The target was a DUF1330 domain-containing protein from Actinomycetes.

Target sequence: MTAPAYAIAYLTEIRIGDEIKEYIRRIDSTVDAFGGHFVIHGGDLTAMEGEWPGDIIMIAFPSKALALEWYASPEYQDILALRTEHSEGIAAIVEGVPAGYRAVAKLDQLPA

Starting binder sequence: SPEDRELRARLAKAARYFRDAVRELEEARRRGEDDRKYVRLVKIYLPIFQLLRDASDNPGIRQVAQEYIDKAKRTLEAAQ

In silico complex, binder last:
């Protein structure tokens, strides 16, 4: 079974205006088309270590391929600049772990 | 199989969008315009084709995906 994947953005500045609002109005349909759903959308963040002045956005997808297909899609690319030109931050797509994963399994991937 | 039909459809769609991105990249370069958006798209399509190839054990699907992997690599080499 394919592991899930996550599109993660960390936005340190968001200039709220018509462009960011339009992005928010249009992003759901782009995500839905690739089986995605939001898991974090600027939720209340408590910094445990270091400084965390930004907001986290996280969207889950059934696979890394679907997350990448979403990001590259004409539908998402058509609205992308509404966010990137009106905010500062970083974003990435990362593969998750399969169901039932435990951290100890990581030891099998490390050198003896 | 249902999995093969889905993968073929996704591969065909990805290939169509990839070809559009390559066309836009080549046009932007011919006009001396900024091509960075299209280079980034081609960079994203490379792992898409690799993942679609690896998701299938169907030789036809794997062969088509590999052809697009090779084309994406050539496109990126030519664009540097």
């Amino acid at each position: 079974m394919t592991a899930p994947a996550y599109a993660i953005a960390y936005l340190t500045e968001i200039r709220i205006g018509d462009e960011i609002k339009e992005y928010i109005r249009r992003i759901d349909s782009t995500v839905d088309a690739f089986g995605g759903h939001f898991v974090i959308h600027g939720g209340d963040l408590t910094a445990m270590e270091g400084e965390w002045p930004g907001d986290i956005i996280m969207i889950a997808f059934p696979s890394k391929a679907l997350a990448l297909e979403w990001y590259a899609s004409p539908e998402y690319q058509d609205i992308l600049a509404l966010r990137t030109e009106h905010s500062e931050g970083i974003a990435a797509i990362v593969e998750g772990v399969p169901a039932g994963y435990r951290a100890v399994a990581k030891l099998d991937q490390l050198p003896a | 199989s249902p999995e093969d039909r889905e993968l073929r459809a996704r591969l065909a769609k990805a290939a169509r969008y990839f070809r559009d991105a390559v066309r836009e990249l080549e046009e932007a370069r011919r006009r001396g315009e900024d091509d960075r958006k299209y280079v980034r798209l081609v960079k994203i399509y490379l792992p898409i084709f690799q993942l679609l190839r690896d998701a299938s054990d169907n030789p036809g699907i794997r062969q088509v995906a590999q052809e697009y992997i090779d084309k994406a690599k050539r496109t990126l080499e030519a664009a540097q």

None of the binders was made or assayed, and all structures and effects on binding are computed predictions.

The first step was the replacement I48Q, in the binder's second helix, where Ile48 had rested against Leu68 and Glu69 of the target. In the prediction, I48Q appeared highly detrimental to binding, and the starting sequence remained the working design. The variant could not be placed on the target with confidence, so its contacts were unknown. Isoleucine offers a compact, branched hydrocarbon surface, and the more flexible, polar glutamine was presumably a poor substitute beside the target's leucine.

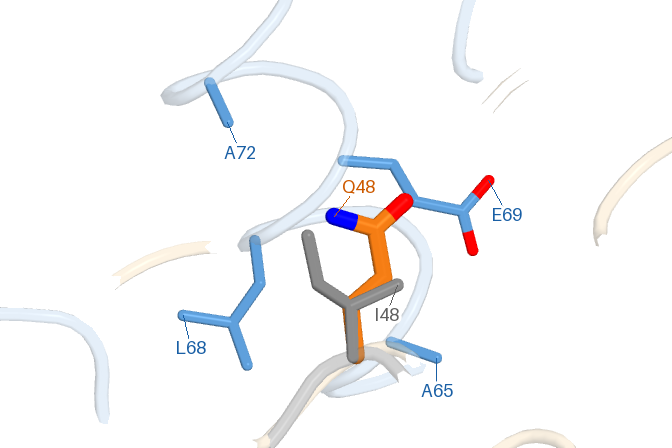
The replacement I48Q, laid onto the earlier design's pose, with the old side chain in gray, the new one in orange, and the target's Ala65, Leu68, Glu69 and Ala72 in blue. Dashes in these pictures mark polar contacts in a single prediction; the text follows the consensus of the predictions, so the two can differ.

One turn along the same helix, L51I altered a leucine that lay against the target's Lys64 and Ala65. Predicted affinity after L51I stood far below that of the working design, and the leucine was retained. No reliable binding arrangement emerged. Because the two residues are isomers, hydrophobicity alone was unlikely to be the issue. Isoleucine branches closer to the backbone, and may have been unable to reproduce the reach and shape of leucine.

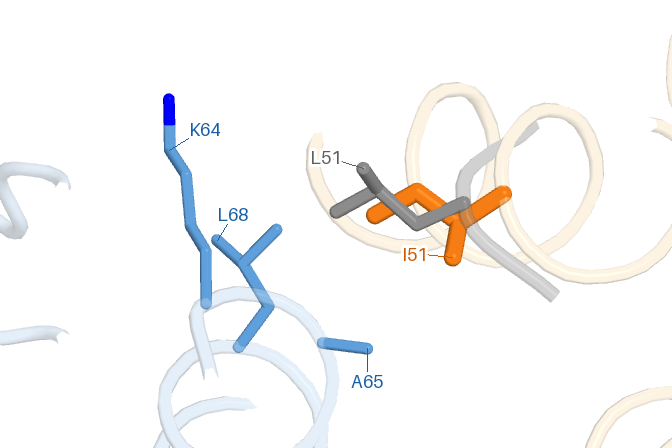
The replacement L51I, shown with the target's Lys64, Ala65 and Leu68.

The next step, Y45W, also concerned the second helix. The binder's Tyr45 had both contacted the target's Ala72 and formed a hydrogen bond with its backbone. For the Y45W variant, modelled binding to the target deteriorated sharply, and the replacement was discarded. The position of this variant on the target was also uncertain. Tryptophan is aromatic but bulkier, and it lacks the terminal hydroxyl of tyrosine, so it probably could not supply the same fit and hydrogen bond together.

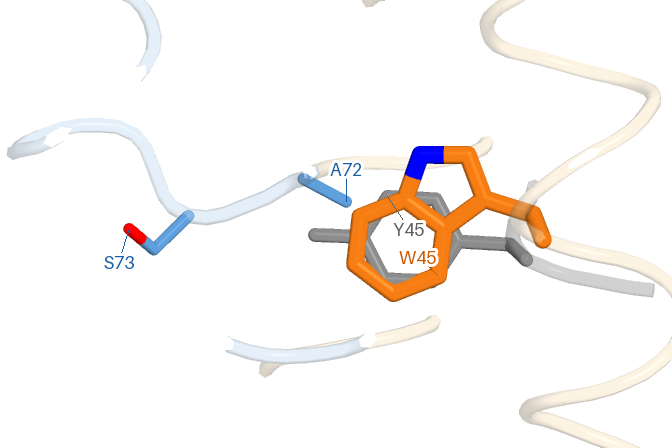
The replacement Y45W, shown with the target's Ala72 and Ser73.

The replacements L41F and I48E were then introduced together in the second helix. Leu41 had lain against the target's Ala72 and Gln77, and Ile48 against its Leu68 and Glu69. The double variant was predicted to bind far worse, and neither replacement was kept. It yielded no dependable model of the complex. A glutamate at position 48 would have brought negative charge close to the target's Glu69 while removing hydrophobic surface, and phenylalanine might have crowded position 41, but the two effects could not be separated.

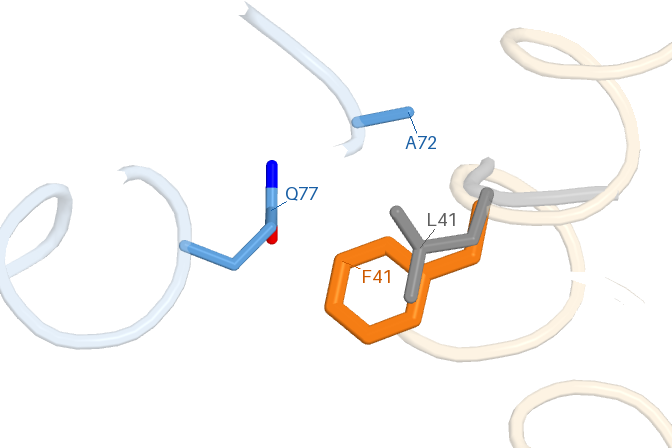
The replacement L41F, laid onto the earlier design's pose, with the target's Ala72 and Gln77.

In the binder's first helix, A14S replaced an alanine that had no consistent contact with the target. Given A14S, the binder was expected to bind the target better, and this variant became the working design. The new serine only grazed the target's Glu69. A small hydroxyl-bearing side chain may have suited the surroundings of that carboxylate while adding little bulk, although so faint a contact did not fully explain the gain.

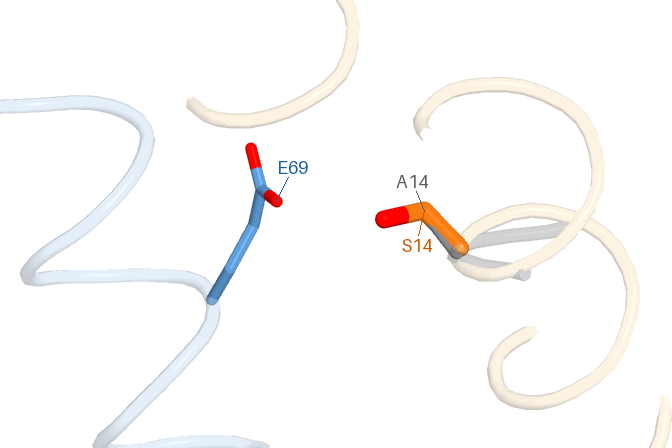
The replacement A14S, shown with the target's Glu69.

With Ser14 in place, I48Y substituted an aromatic ring for the isoleucine that contacted the target's Leu68 and Glu69. The replacement appeared strongly detrimental to predicted binding and was not adopted. Tyr48 lay against the target's Ala65, Leu68 and Glu69, and formed a hydrogen bond with Glu69. Elsewhere, however, the binder's Ile44 lost contact with the target's Ala72, and its Tyr45 lost the hydrogen bond to that residue's backbone. The larger ring may have shifted the helix, gaining local contacts at the expense of its neighbors. Together with the glutamine result, this suggested that position 48 needed a nonpolar side chain of moderate size.

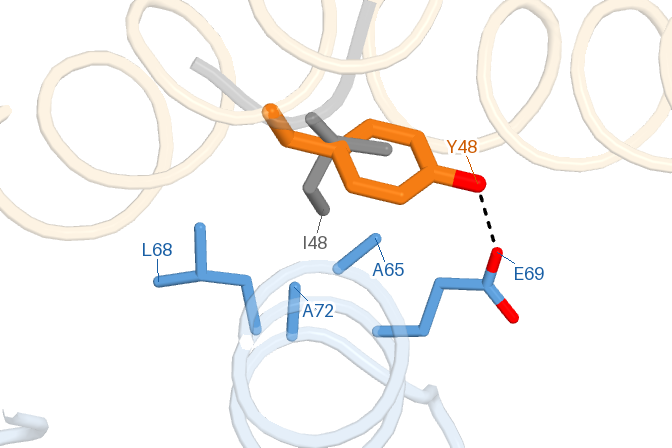
The replacement I48Y, shown with the target's Ala65, Leu68, Glu69 and Ala72.

The step L51D placed an acidic residue where the binder's leucine had met the target's Lys64 and Ala65. Computed affinity after L51D fell far below that of the working design, which was left as it was. Asp51 still touched Ala65, but it lost the contact with Lys64 and formed no salt bridge to it. The leucine had probably been resting on the hydrocarbon portion of the lysine, a role for which a short carboxylate is ill suited. Both replacements at this position thus pointed to a need for the particular nonpolar shape of leucine.

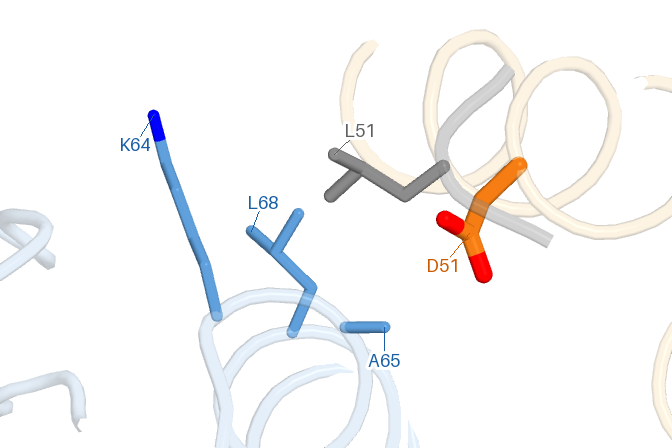
The replacement L51D, shown with the target's Lys64, Ala65 and Leu68.

Next came L41I, at the binder leucine that spanned the target's Ala72 and Gln77. For the L41I variant, binding to the target was predicted to weaken, and Leu41 was kept. Isoleucine maintained the contact with Gln77 but no longer reached Ala72, and the hydrogen bond from the binder's Tyr45 to the backbone of Ala72 also disappeared. Moving the branch point toward the backbone apparently loosened the fit around this alanine, with consequences a full helical turn away.

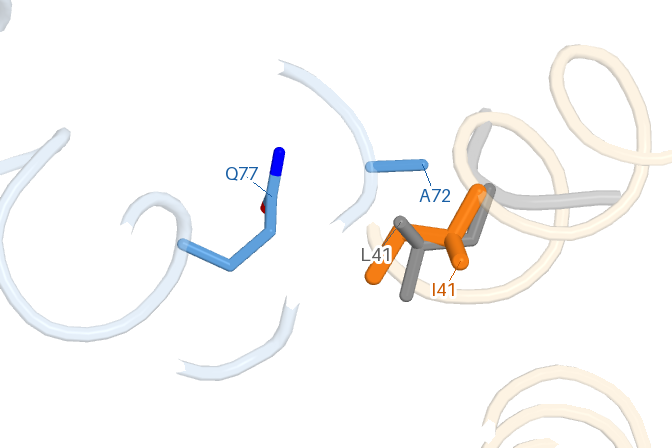
The replacement L41I, shown with the target's Ala72 and Gln77.

The replacement P47E removed a proline from within the second helix, where it had touched the target's Leu68. For the P47E variant, the modelled interface bound better, and it became the working design, now carrying both Ser14 and Glu47. The glutamate preserved the contact with Leu68 and added a salt bridge to the target's Lys64. Its side chain seemed well matched to the location, with methylene groups to lie against the leucine and a carboxylate to pair with the lysine. Removing the proline may also have steadied the helix, since proline cannot donate a backbone hydrogen bond.

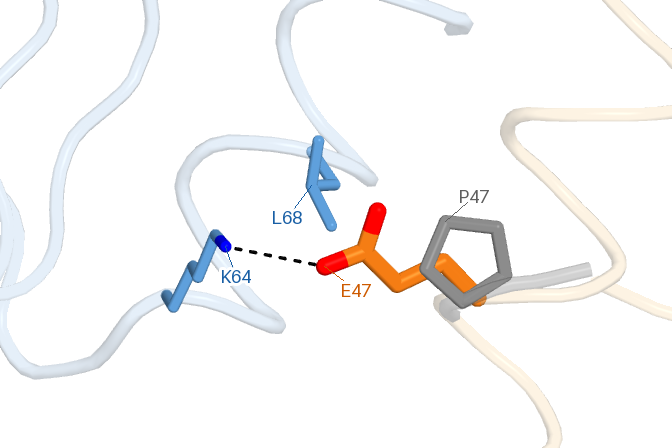
The replacement P47E, shown with the target's Lys64 and Leu68.

In the first helix, K13R exchanged one basic residue for another at a position that had only brushed the target's Phe34. With K13R, the binder was expected to bind about as well as before, and the lysine was retained. Arg13 made fuller contact with Phe34 and formed a salt bridge with the target's Glu69. The contacts did not explain the lack of benefit. One possibility was that Glu69, already paired with the binder's Arg10, had little to gain from another positive partner.

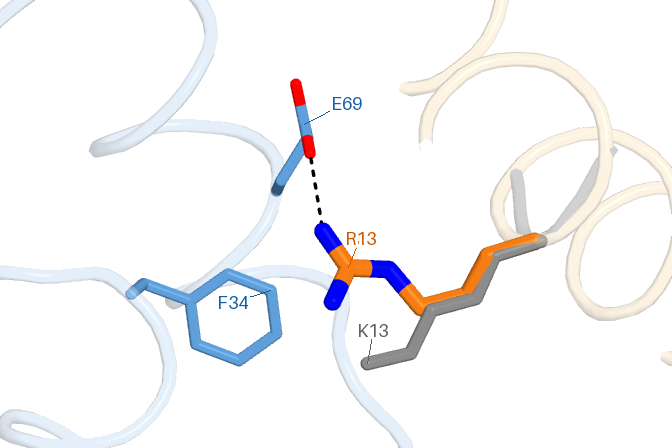
The replacement K13R, shown with the target's Phe34 and Glu69.

The following step combined R19E in the first helix with Q63R in the third. Neither of the original binder residues had a persistent contact with the target. The pair appeared inconsequential for predicted binding and was not carried forward. Glu19 and Arg63 likewise stayed clear of the target. Their charges were probably too remote to matter, although two opposing effects could not be excluded from this step alone.

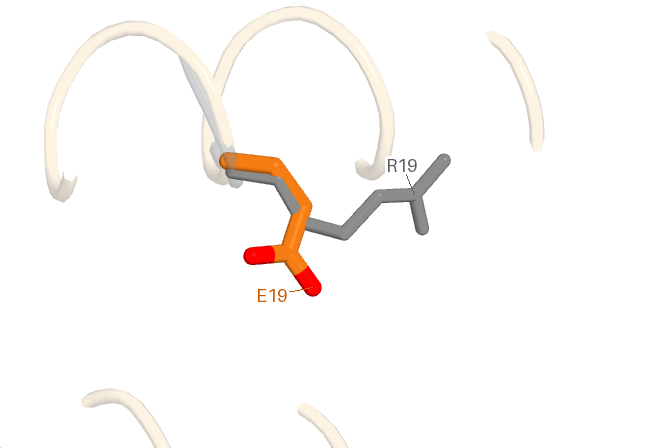
The replacement R19E from the paired step, with no target residue near enough to be drawn.

R19E was then examined by itself, again reversing the charge of a binder arginine that lay outside the interface. Predicted affinity after R19E stood about level with that of the working design, so Arg19 stayed. The glutamate made no lasting contact with the target. This result made cancellation in the preceding pair unlikely, and implied that Q63R had also contributed little.

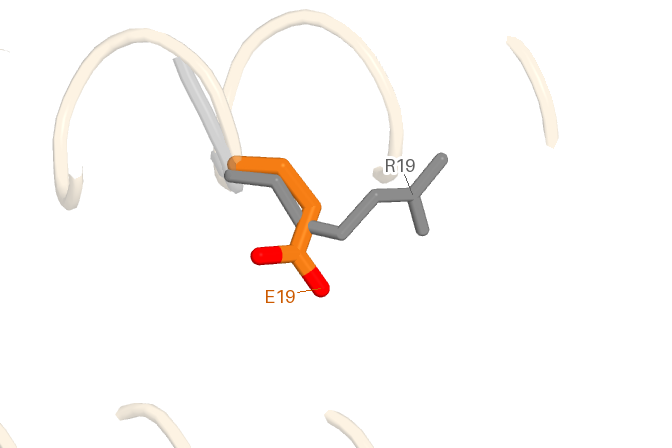
The replacement R19E alone, with no target residue near enough to be drawn.

In the binder's third helix, E77A shortened a glutamate that had not engaged the target. For the E77A variant, modelled binding persisted essentially unchanged, and the replacement was not taken up. The alanine did not engage the target either. Both residues are readily accommodated in helices, so the exchange presumably disturbed neither the fold nor the binding surface.

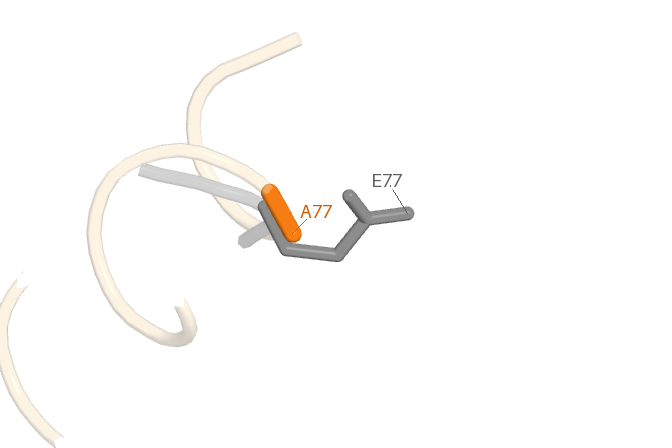
The replacement E77A, with no target residue near enough to be drawn.

The step S14K returned to the first-helix serine that lightly touched the target's Glu69. For the S14K variant, the interface was computed to bind much worse, and the serine was preserved. Lys14 lay against Glu69 and formed a salt bridge with it, but the binder's Arg10 lost its contact with the target's Leu66. The long lysine may have crowded the arginine one turn away. Since alanine was tolerated and serine preferred, small size seemed to matter more at this position than complementary charge.

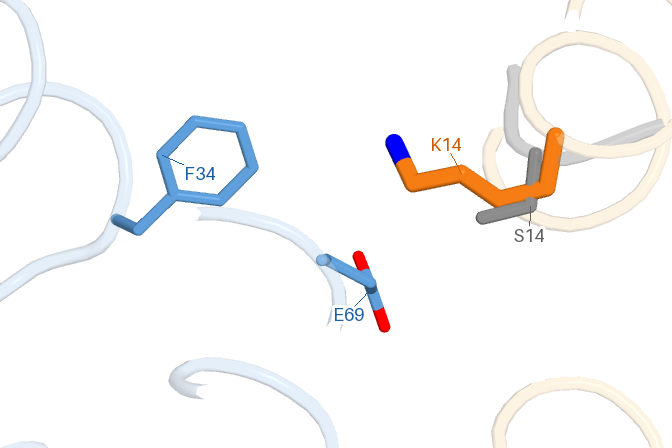
The replacement S14K, shown with the target's Phe34 and Glu69.

The replacement R10F altered that neighboring arginine, which had rested on the target's Leu66 and formed a salt bridge with its Glu69. Given R10F, the binder was predicted to bind the target far worse, and Arg10 was kept. The phenylalanine contacted the target's Ala65, Leu66 and Glu69, but could not form the salt bridge, and the hydrogen bond between the binder's Tyr45 and the backbone of the target's Ala72 was lost as well. Arginine had apparently served two purposes, covering a hydrophobic residue with its stem and pairing with an acid at its tip, and the ring could serve only the first.

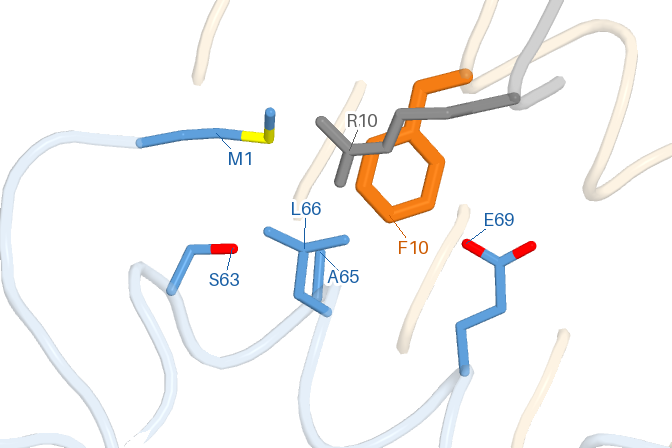
The replacement R10F, shown with the target's Met1, Ser63, Ala65, Leu66 and Glu69.

Near the start of the second helix, K37F replaced a lysine that had only marginal contact with the target's Gln77. In the prediction, K37F appeared detrimental to binding, and it was set aside. Phe37 settled more fully against Gln77, so the contacts offered no clear account of the decline. A hydrophobic ring beside a polar residue at the rim of the interface may simply have been less suitable than a flexible, well-solvated lysine.

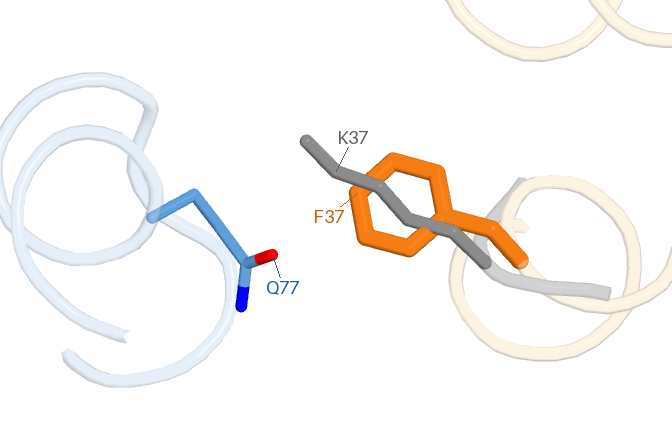
The replacement K37F, shown with the target's Gln77.

The replacements E6D and A21N were made together in the first helix, at two positions without any regular contact with the target. Predicted affinity after this pair stood above that of the working design, and both were adopted. Neither Asp6 nor Asn21 gained a stable contact, so direct interactions did not explain the improvement. An indirect effect on the shape or placement of the helix was possible, but neither replacement was examined alone, and the benefit could not be assigned to one of them.

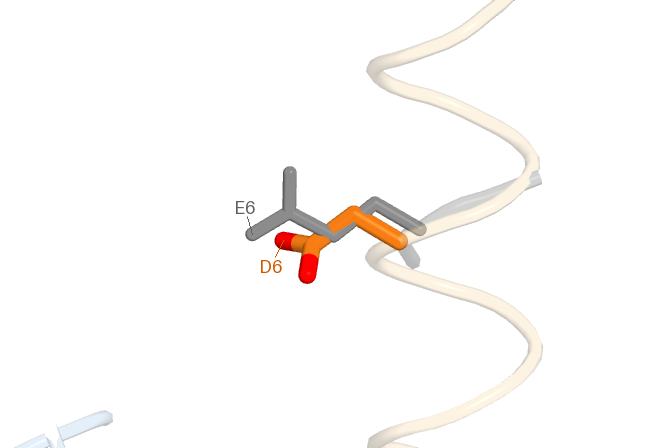
The replacement E6D, with no target residue near enough to be drawn.

The best design overall therefore carried E6D, A14S, A21N and P47E. It was predicted to bind far better than the starting binder, and its interface was modelled with confidence.

Final binder sequence: SPEDRDLRARLAKSARYFRDNVRELEEARRRGEDDRKYVRLVKIYLEIFQLLRDASDNPGIRQVAQEYIDKAKRTLEAAQ

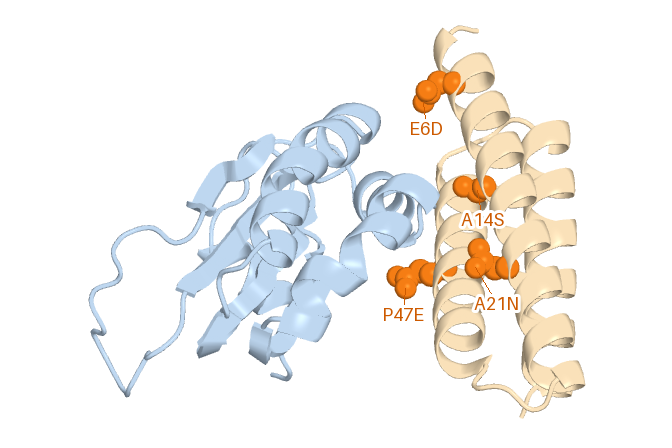
The whole final complex, with the target in pale blue, the binder in pale orange, and the side chains that differ from the start as orange spheres.

Taken together, the predictions favored a binder whose second helix fitted closely along the target's helical surface from Lys64 to Gln77. The nonpolar contacts came from the binder's Leu41 on Ala72 and Gln77, Ile44 on Leu68, Tyr71 and Ala72, Ile48 on Leu68 and Glu69, and Leu51 on Lys64 and Ala65. Leucine was preferred to its isomer at positions 41 and 51, and a medium-sized aliphatic residue at 48. Tyrosine was favored at 45, where it formed a hydrogen bond to the backbone of the target's Ala72. The binder's Tyr17 also rested on the target's Pro74, although neither it nor Ile44 was varied.

Around this core, the predictions favored long charged side chains that combined packing with a salt bridge: the binder's Arg10 against Leu66 and Glu69, and its Glu47 against Leu68 and Lys64. Position 14 was best kept small, with serine preferred, and Asp6 and Asn21 were favored as a pair for reasons that remained unclear. The predictions weighed against polar residues at 48 or 51, a long side chain at 14, and new or larger aromatic rings at 10, 37, 45 or 48. Additional bonds to the target's Glu69 brought no predicted gain, and every variant modelled without the Tyr45 hydrogen bond was predicted to bind worse.